The target is the B subunit of dipicolinic acid synthetase from Sulfobacillus. Its binding site combines an exposed helix face with neighboring loops that carry aromatic, polar and charged side chains.

Target sequence: MGRLSDVRIGVAMAASHCNLGRAVATMKELVDEGALVTPVISSSILSVATRFGTPDYWRDQITTIANGEVLQSIPDVEPSGPQHWFDVVLVMPCTGNTLAKLANAINDSPVTMAVKAQLRNGRPVVLAITSNDLLGMNAMNLGRLLVARNIYFVPFGQDDPINKPRSLDAHLELTVDTIQAALRGEQLQPILVPWHER

Starting sequence of the 82-residue minibinder: SDFDDFDDDEDMTPEDVREEGEEMLRELLREYDAGIIPRSTLLIHLSVQREQFLQLAQATGGDPDFVAMYEEYQEAERYARR

All structures and effects described here are computed predictions, not measurements. Target residues are labeled as such, and all others belong to the binder. Each variant is made from the best design so far, called the parent sequence, and its substitutions are carried forward only where stated.

## Variant 1: E23D, E27K, T41K

E23 lies near the like charge of target D160, E27 grazes target W195 and H196, and T41 just reaches target E29. The variant probably binds about as strongly as the parent sequence.

D23 forms a salt bridge with target K164, K27 pairs with target D159 and D169, and K41 rests on target E29. These seemingly favorable contacts do not explain the lack of gain.

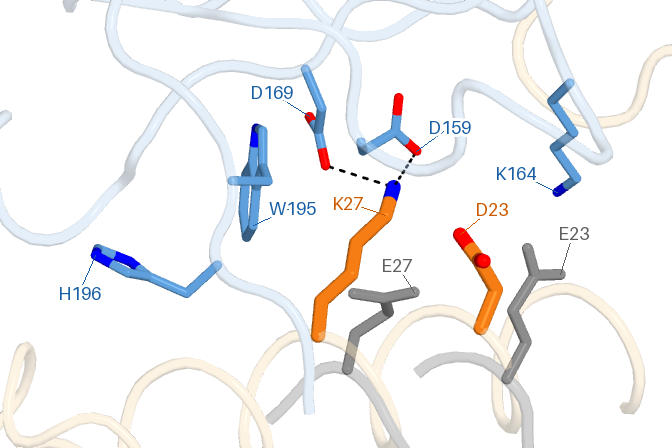
E27K and E23D, with old side chains in gray, new ones in orange, and target D159, K164, D169 and W195 in blue. Dashes in these pictures mark polar contacts in a single prediction; the text goes by what most predictions agree on, which may be fewer bonds.

## Variant 2: S1N, Q49R

S1 brushes target N132, while Q49 in helix 2 lightly touches target G21 and R22. The binder bearing both substitutions is predicted to hold the target about as well as the parent sequence.

N1 has no stable partner, and the binder shifts. R49 lies against target R22, where charge repulsion may offset the added packing.

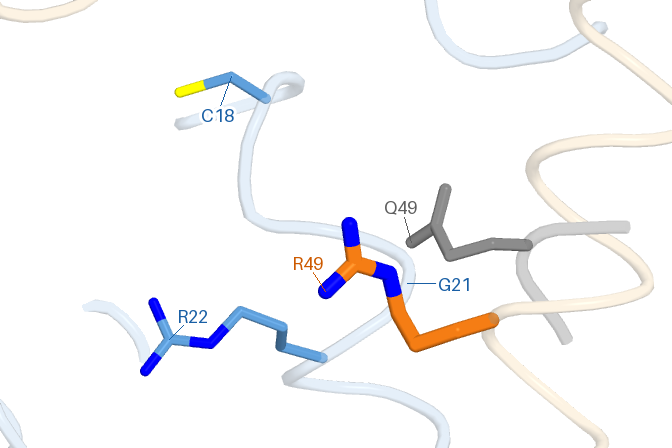
Q49R with target C18, G21 and R22.

## Variant 3: P14Y, E31W

In helix 1, P14 skims target F52, and E31 sits near another acid, target E173. In the prediction, this variant is on par with the parent sequence.

Y14 meets target R51, and W31 covers target H171, L174 and V193. The binder moves and loses the backbone hydrogen bond from E10 to target R51, so gains and losses may cancel.

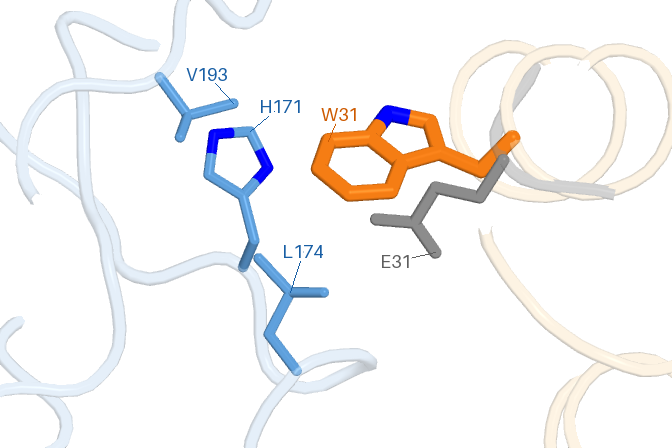
E31W with target H171, L174 and V193, the old binder overlaid on the new pose.

## Variant 4: E27K, Q52M, Q55H

E27 has only slight contact with target W195 and H196. In helix 2, Q52 rests on target W58 and Q55 on target Y57. The variant is predicted to perform better and becomes the parent sequence.

K27 forms salt bridges with target D159 and D169, M52 reaches target H17 and C18 as well as W58, and H55 stays on target Y57. Lysine plausibly suits the acidic loop, and flexible methionine the largely nonpolar patch. No substitution can be credited alone, and E27K was also part of the neutral variant 1.

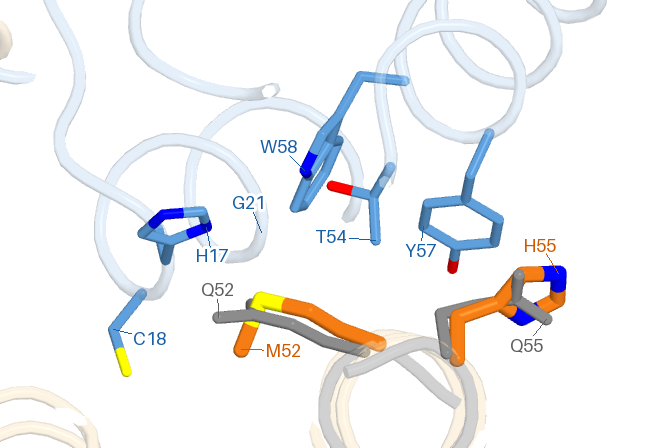
Q52M and Q55H with target H17, C18, Y57 and W58.

## Variant 5: D4F, E10D, V48I

In the N-terminal loop, D4 touches target S131 and E10 makes a backbone hydrogen bond to target R51. V48 nestles among target G21, V24, A25 and K28. The combination is instructive because it severely impairs predicted binding.

No reliable pose emerges. Isoleucine may crowd the close fit against the target helix, but either loop substitution could also be responsible.

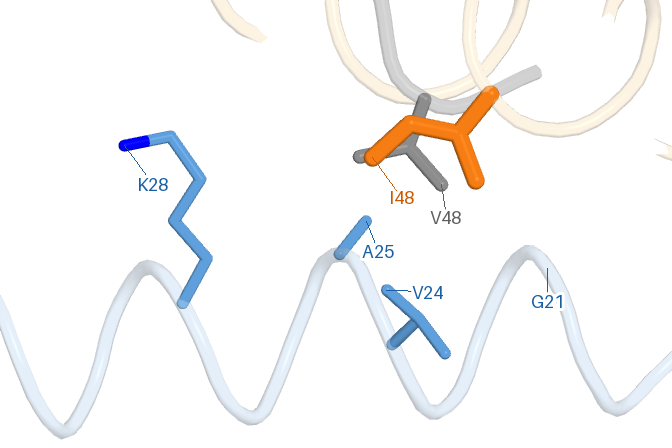
V48I with target G21, V24, A25 and K28.

## Variant 6: D7E, E20N

Loop residue D7 grazes target T95, N97 and K101. E20 in helix 1 hydrogen-bonds to target S16 and touches target C18. With these substitutions, the parent sequence is expected to be outperformed, and both are kept.

E7 lies on target T95 and hydrogen-bonds to the backbone of target A15 and G96, while N20 has no lasting contact. The extra methylene of glutamate may help the binder's loop settle against the target.

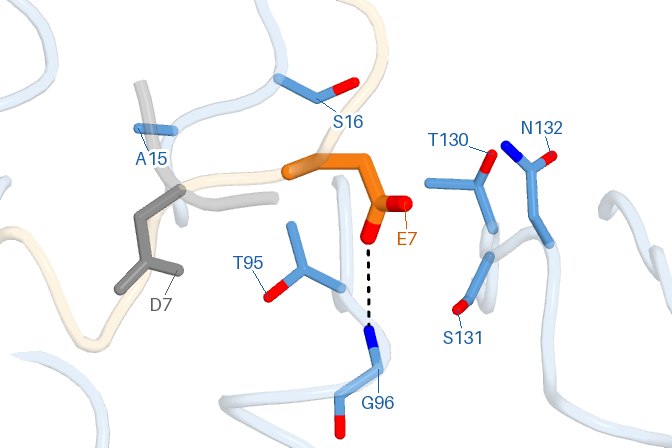
D7E with target A15, T95, G96 and S131.

## Variant 7: D5Y, E10R, T41K

D5 makes a salt bridge with target K101 and a backbone hydrogen bond to target T95. E10 has a backbone hydrogen bond to target R51, and T41 hydrogen-bonds to target E29. The variant probably binds far less strongly than the parent sequence.

Y5 and R10 largely disengage, and E7 loses contacts, although K41 remains on target E29. Removing two acids near basic target residues may dislodge the loop.

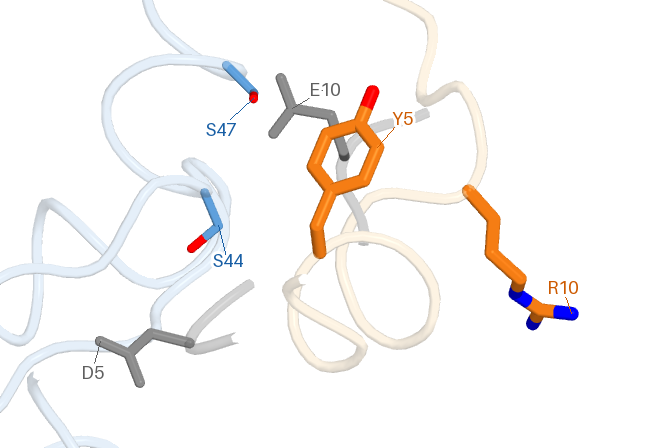
D5Y and E10R with target S44 and S47, the old binder overlaid on the new pose.

## Variant 8: M24I, Q49H

M24 in helix 1 leans on target R22, while Q49 only brushes target G21 and R22. The binder bearing this pair is predicted to stick better and becomes the parent sequence.

I24 keeps the same partner, and H49 now sits firmly against target G21 and R22. A compact ring may fit the space left open by glycine's lack of a side chain.

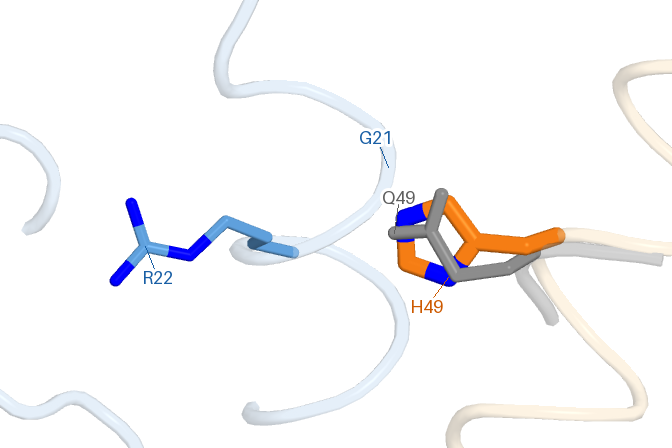
Q49H with target G21 and R22.

## Variant 9: N20E

N20 lightly touches target C18 and F52. With glutamate restored, computed binding is on par with the parent sequence.

E20 lies against target C18. The apparent indifference of this position suggests that D7E supplies the gain in variant 6, although the background has since changed.

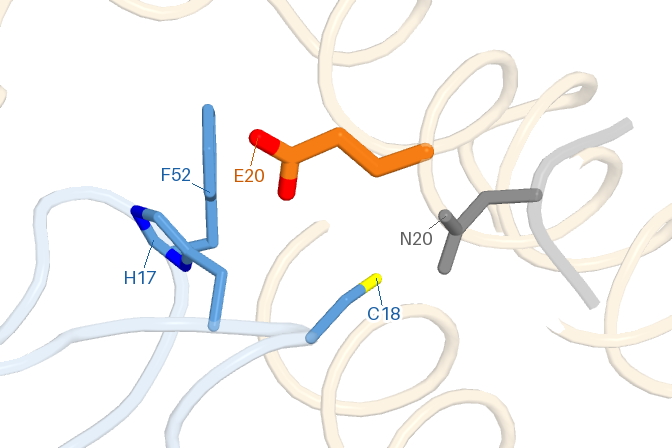
N20E with target H17, C18 and F52.

## Variant 10: E7T, E51I

In the current parent sequence, E7 just reaches target N132, and E51 in helix 2 skims target Y57. The variant is predicted to perform far worse.

T7 grazes target A15 and I51 rests on target Y57, but the binder shifts and H55 loses its hydrogen bond to the backbone of target T54. The slight original contacts do not explain so large a loss.

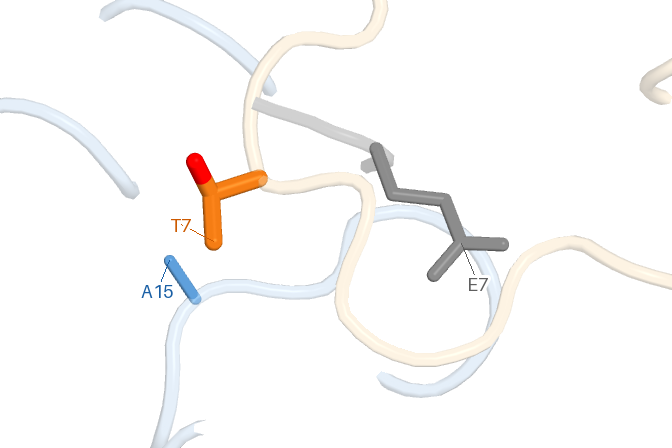
E7T with target A15, the old binder overlaid on the new pose.

## Variant 11: D2S, H49Q

D2 has no stable target partner, whereas H49 covers target G21 and R22. The pair merits attention because it impairs modeled binding.

S2 remains free, and Q49 makes only marginal contact with the same target residues. Together with variant 8, this points to histidine packing as the likely difference, though neither comparison isolates it.

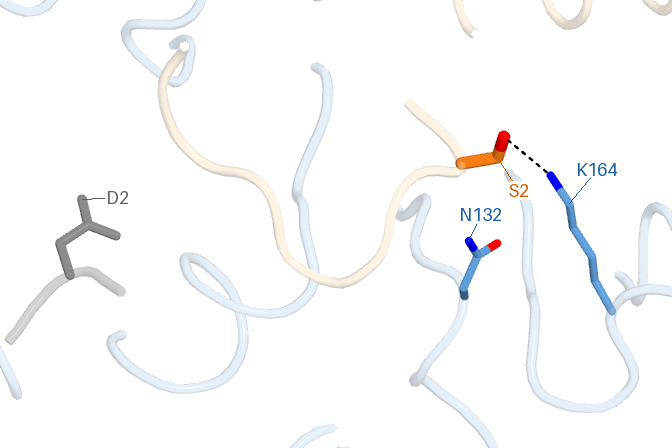
D2S with target N132 and K164, the old binder overlaid on the new pose.

## Variant 12: H49Y

H49 sits against target G21 and R22. If tyrosine takes its place, the parent sequence is expected to be much the better binder.

Y49 keeps both contacts and adds hydrogen bonds to the backbone of target C18 and R22, but M12, K27 and H55 each lose an interaction. Since long, flexible arginine is tolerated in variant 2, the trouble may be the rigid bulk of the larger ring.

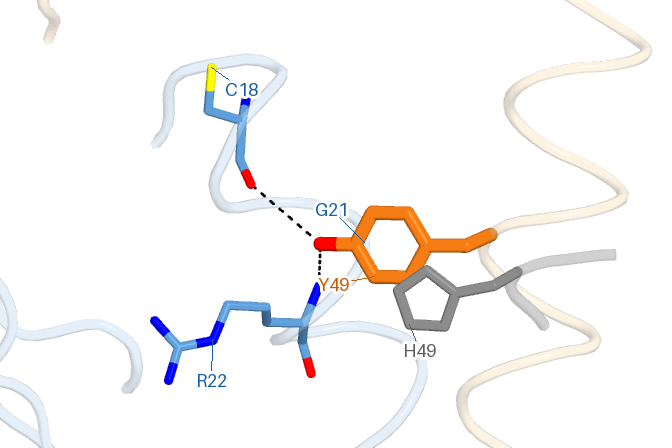
H49Y with target C18, G21 and R22.

## Variant 13: I44M

I44 in helix 2 lies across target A25, K28 and E29. The I44M variant probably binds about as strongly as the parent sequence.

M44 touches the same residues, suggesting that either nonpolar side chain can cover this surface.

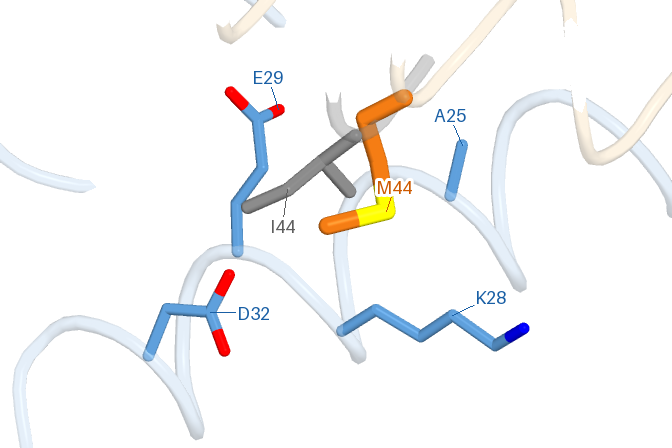
I44M with target A25, K28, E29 and D32.

## Variant 14: K27V, E51I

K27 now hydrogen-bonds to target H171, pairs with target E173 and rests on target W195, while E51 skims target Y57. The binder bearing both substitutions is predicted to stick far worse than the parent sequence.

It cannot be placed with confidence. Valine lacks the reach and charge of lysine, but E51I also appears in variant 10, so either may be at fault.

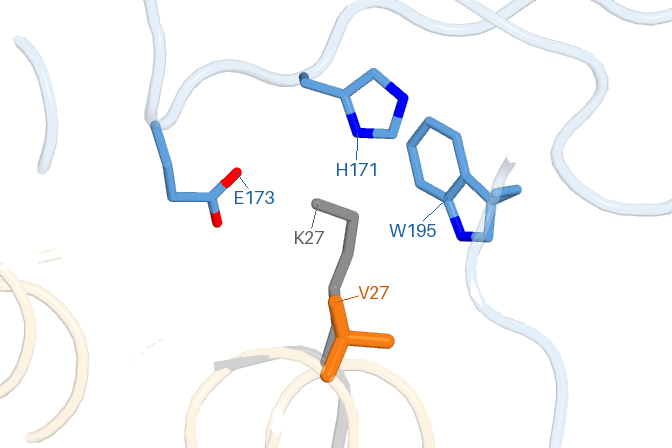
K27V with target H171, E173 and W195, the variant overlaid on the earlier pose.

## Variant 15: D4F, H45I

D4 brushes target N97. H45 in helix 2 lies on target A25 and hydrogen-bonds to target E29. In the prediction, this variant falls far below the parent sequence.

Its position on the target is uncertain. Isoleucine cannot supply histidine's hydrogen bond, and D4F, shared with variant 5, may put an unsuitable aromatic ring in polar surroundings.

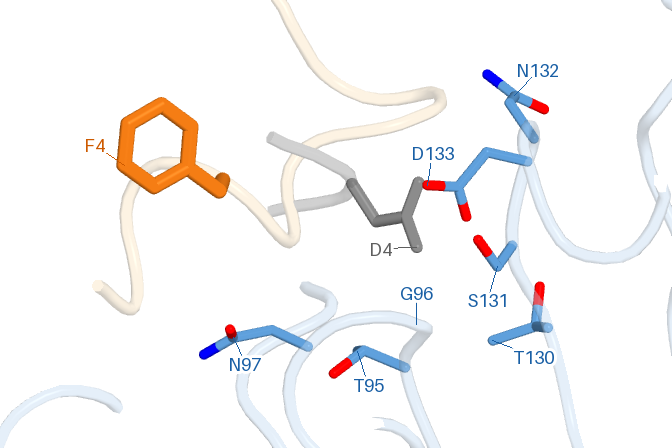
D4F with target T95, N97, S131 and D133, the variant overlaid on the earlier pose.

## Variant 16: P14W, I44L

P14 grazes target R51, and I44 spans target A25, K28 and E29. The variant is predicted to perform worse than the parent sequence.

W14 lies against target R51, but L44 misses target A25, and H45 loses its hydrogen bond to target E29. Leucine may fit less well than isoleucine or methionine, or replacing proline may disturb the start of helix 1.

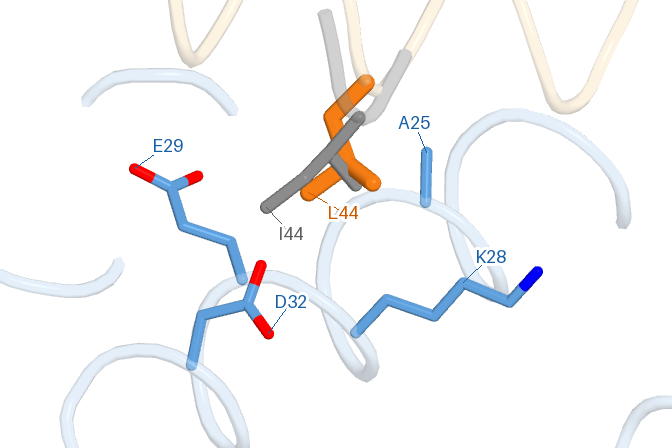
I44L with target A25, K28, E29 and D32.

## Variant 17: D4L, M12N

D4 just reaches target N97. Loop residue M12 rests on target F52 and makes a backbone hydrogen bond to target R51. The pair is worth examining because it weakens predicted binding.

L4 gains a backbone hydrogen bond to target N97. N12 keeps the bond to target R51 but leaves target F52. Lost nonpolar packing could explain the decline, as could removal of the acid at position 4.

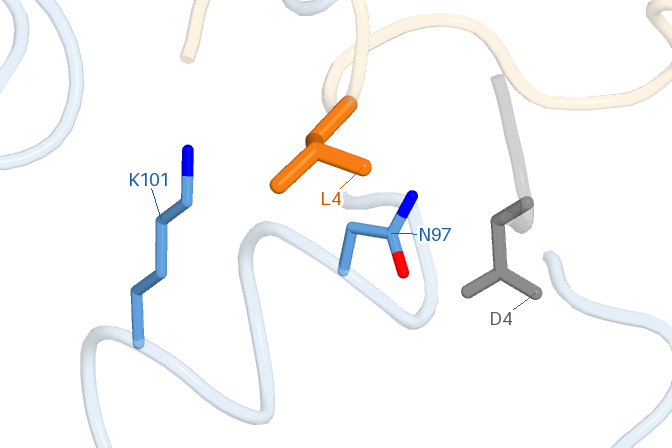
D4L with target N97 and K101, the old binder overlaid on the new pose.

## Variant 18: E31K

E31 in helix 1 sits near the like charge of target E173. With lysine in its place, the parent sequence is expected to be outperformed, and E31K is kept.

K31 forms a salt bridge with target E173, hydrogen-bonds to target H171 and lies along target W195. K27 now pairs with target D159. This single substitution probably works by turning repulsion into attraction, which uncharged tryptophan in variant 3 cannot do.

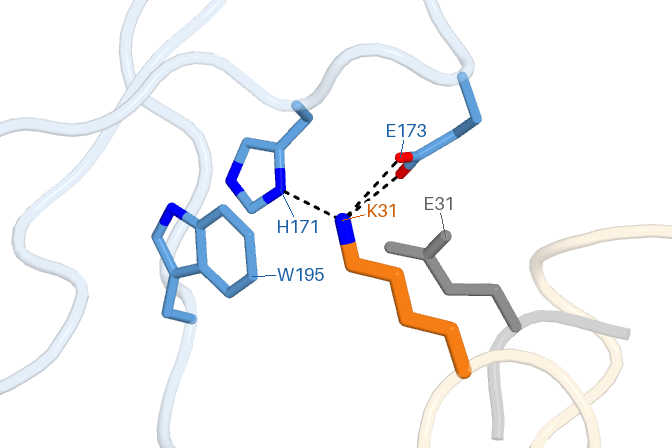
E31K with target H171, E173 and W195.

## The resulting design

The best design is variant 18, which carries D7E, E20N, M24I, E27K, E31K, Q49H, Q52M and Q55H. It is predicted to bind far better than the start, with a confidently modeled interface.

Final sequence: SDFDDFEDDEDMTPEDVRENGEEILRKLLRKYDAGIIPRSTLLIHLSVHREMFLHLAQATGGDPDFVAMYEEYQEAERYARR

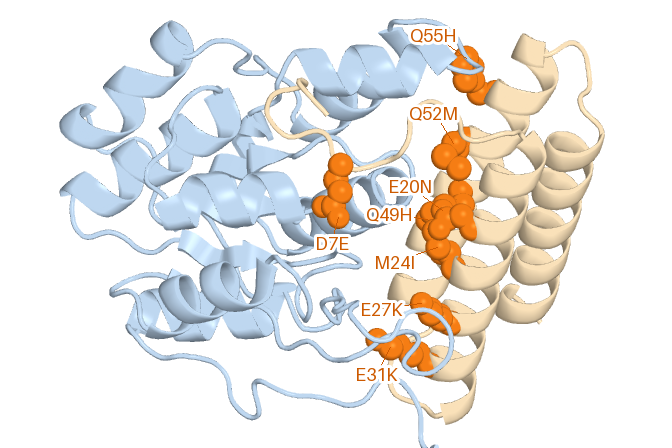
The final complex, with the target pale blue, the binder pale orange and side chains that differ from the start as orange spheres.

The predictions favor a binder whose helix 2 fits closely against the target helix from G21 to E29, with isoleucine or methionine at 44, valine at 48 and histidines at 45 and 49. Nonpolar side chains cover the target's aromatic residues: M52 lies on target W58, and V17, L56 and F66 gather around target F52, with H55 beside target Y57.

On helix 1, they favor lysine at 31, and probably at 27, facing target E173 and D159. Position 20 accepts asparagine or glutamate. The N-terminal loop fares best when it keeps its acids, including glutamate at 7, and methionine at 12.

The clearest things to avoid are tyrosine at 49 and glutamate at 31. Hydrophobic residues at 4, valine at 27 and isoleucine at 45, 48 or 51 are also suspect, although their predicted losses all arise in combination with other substitutions.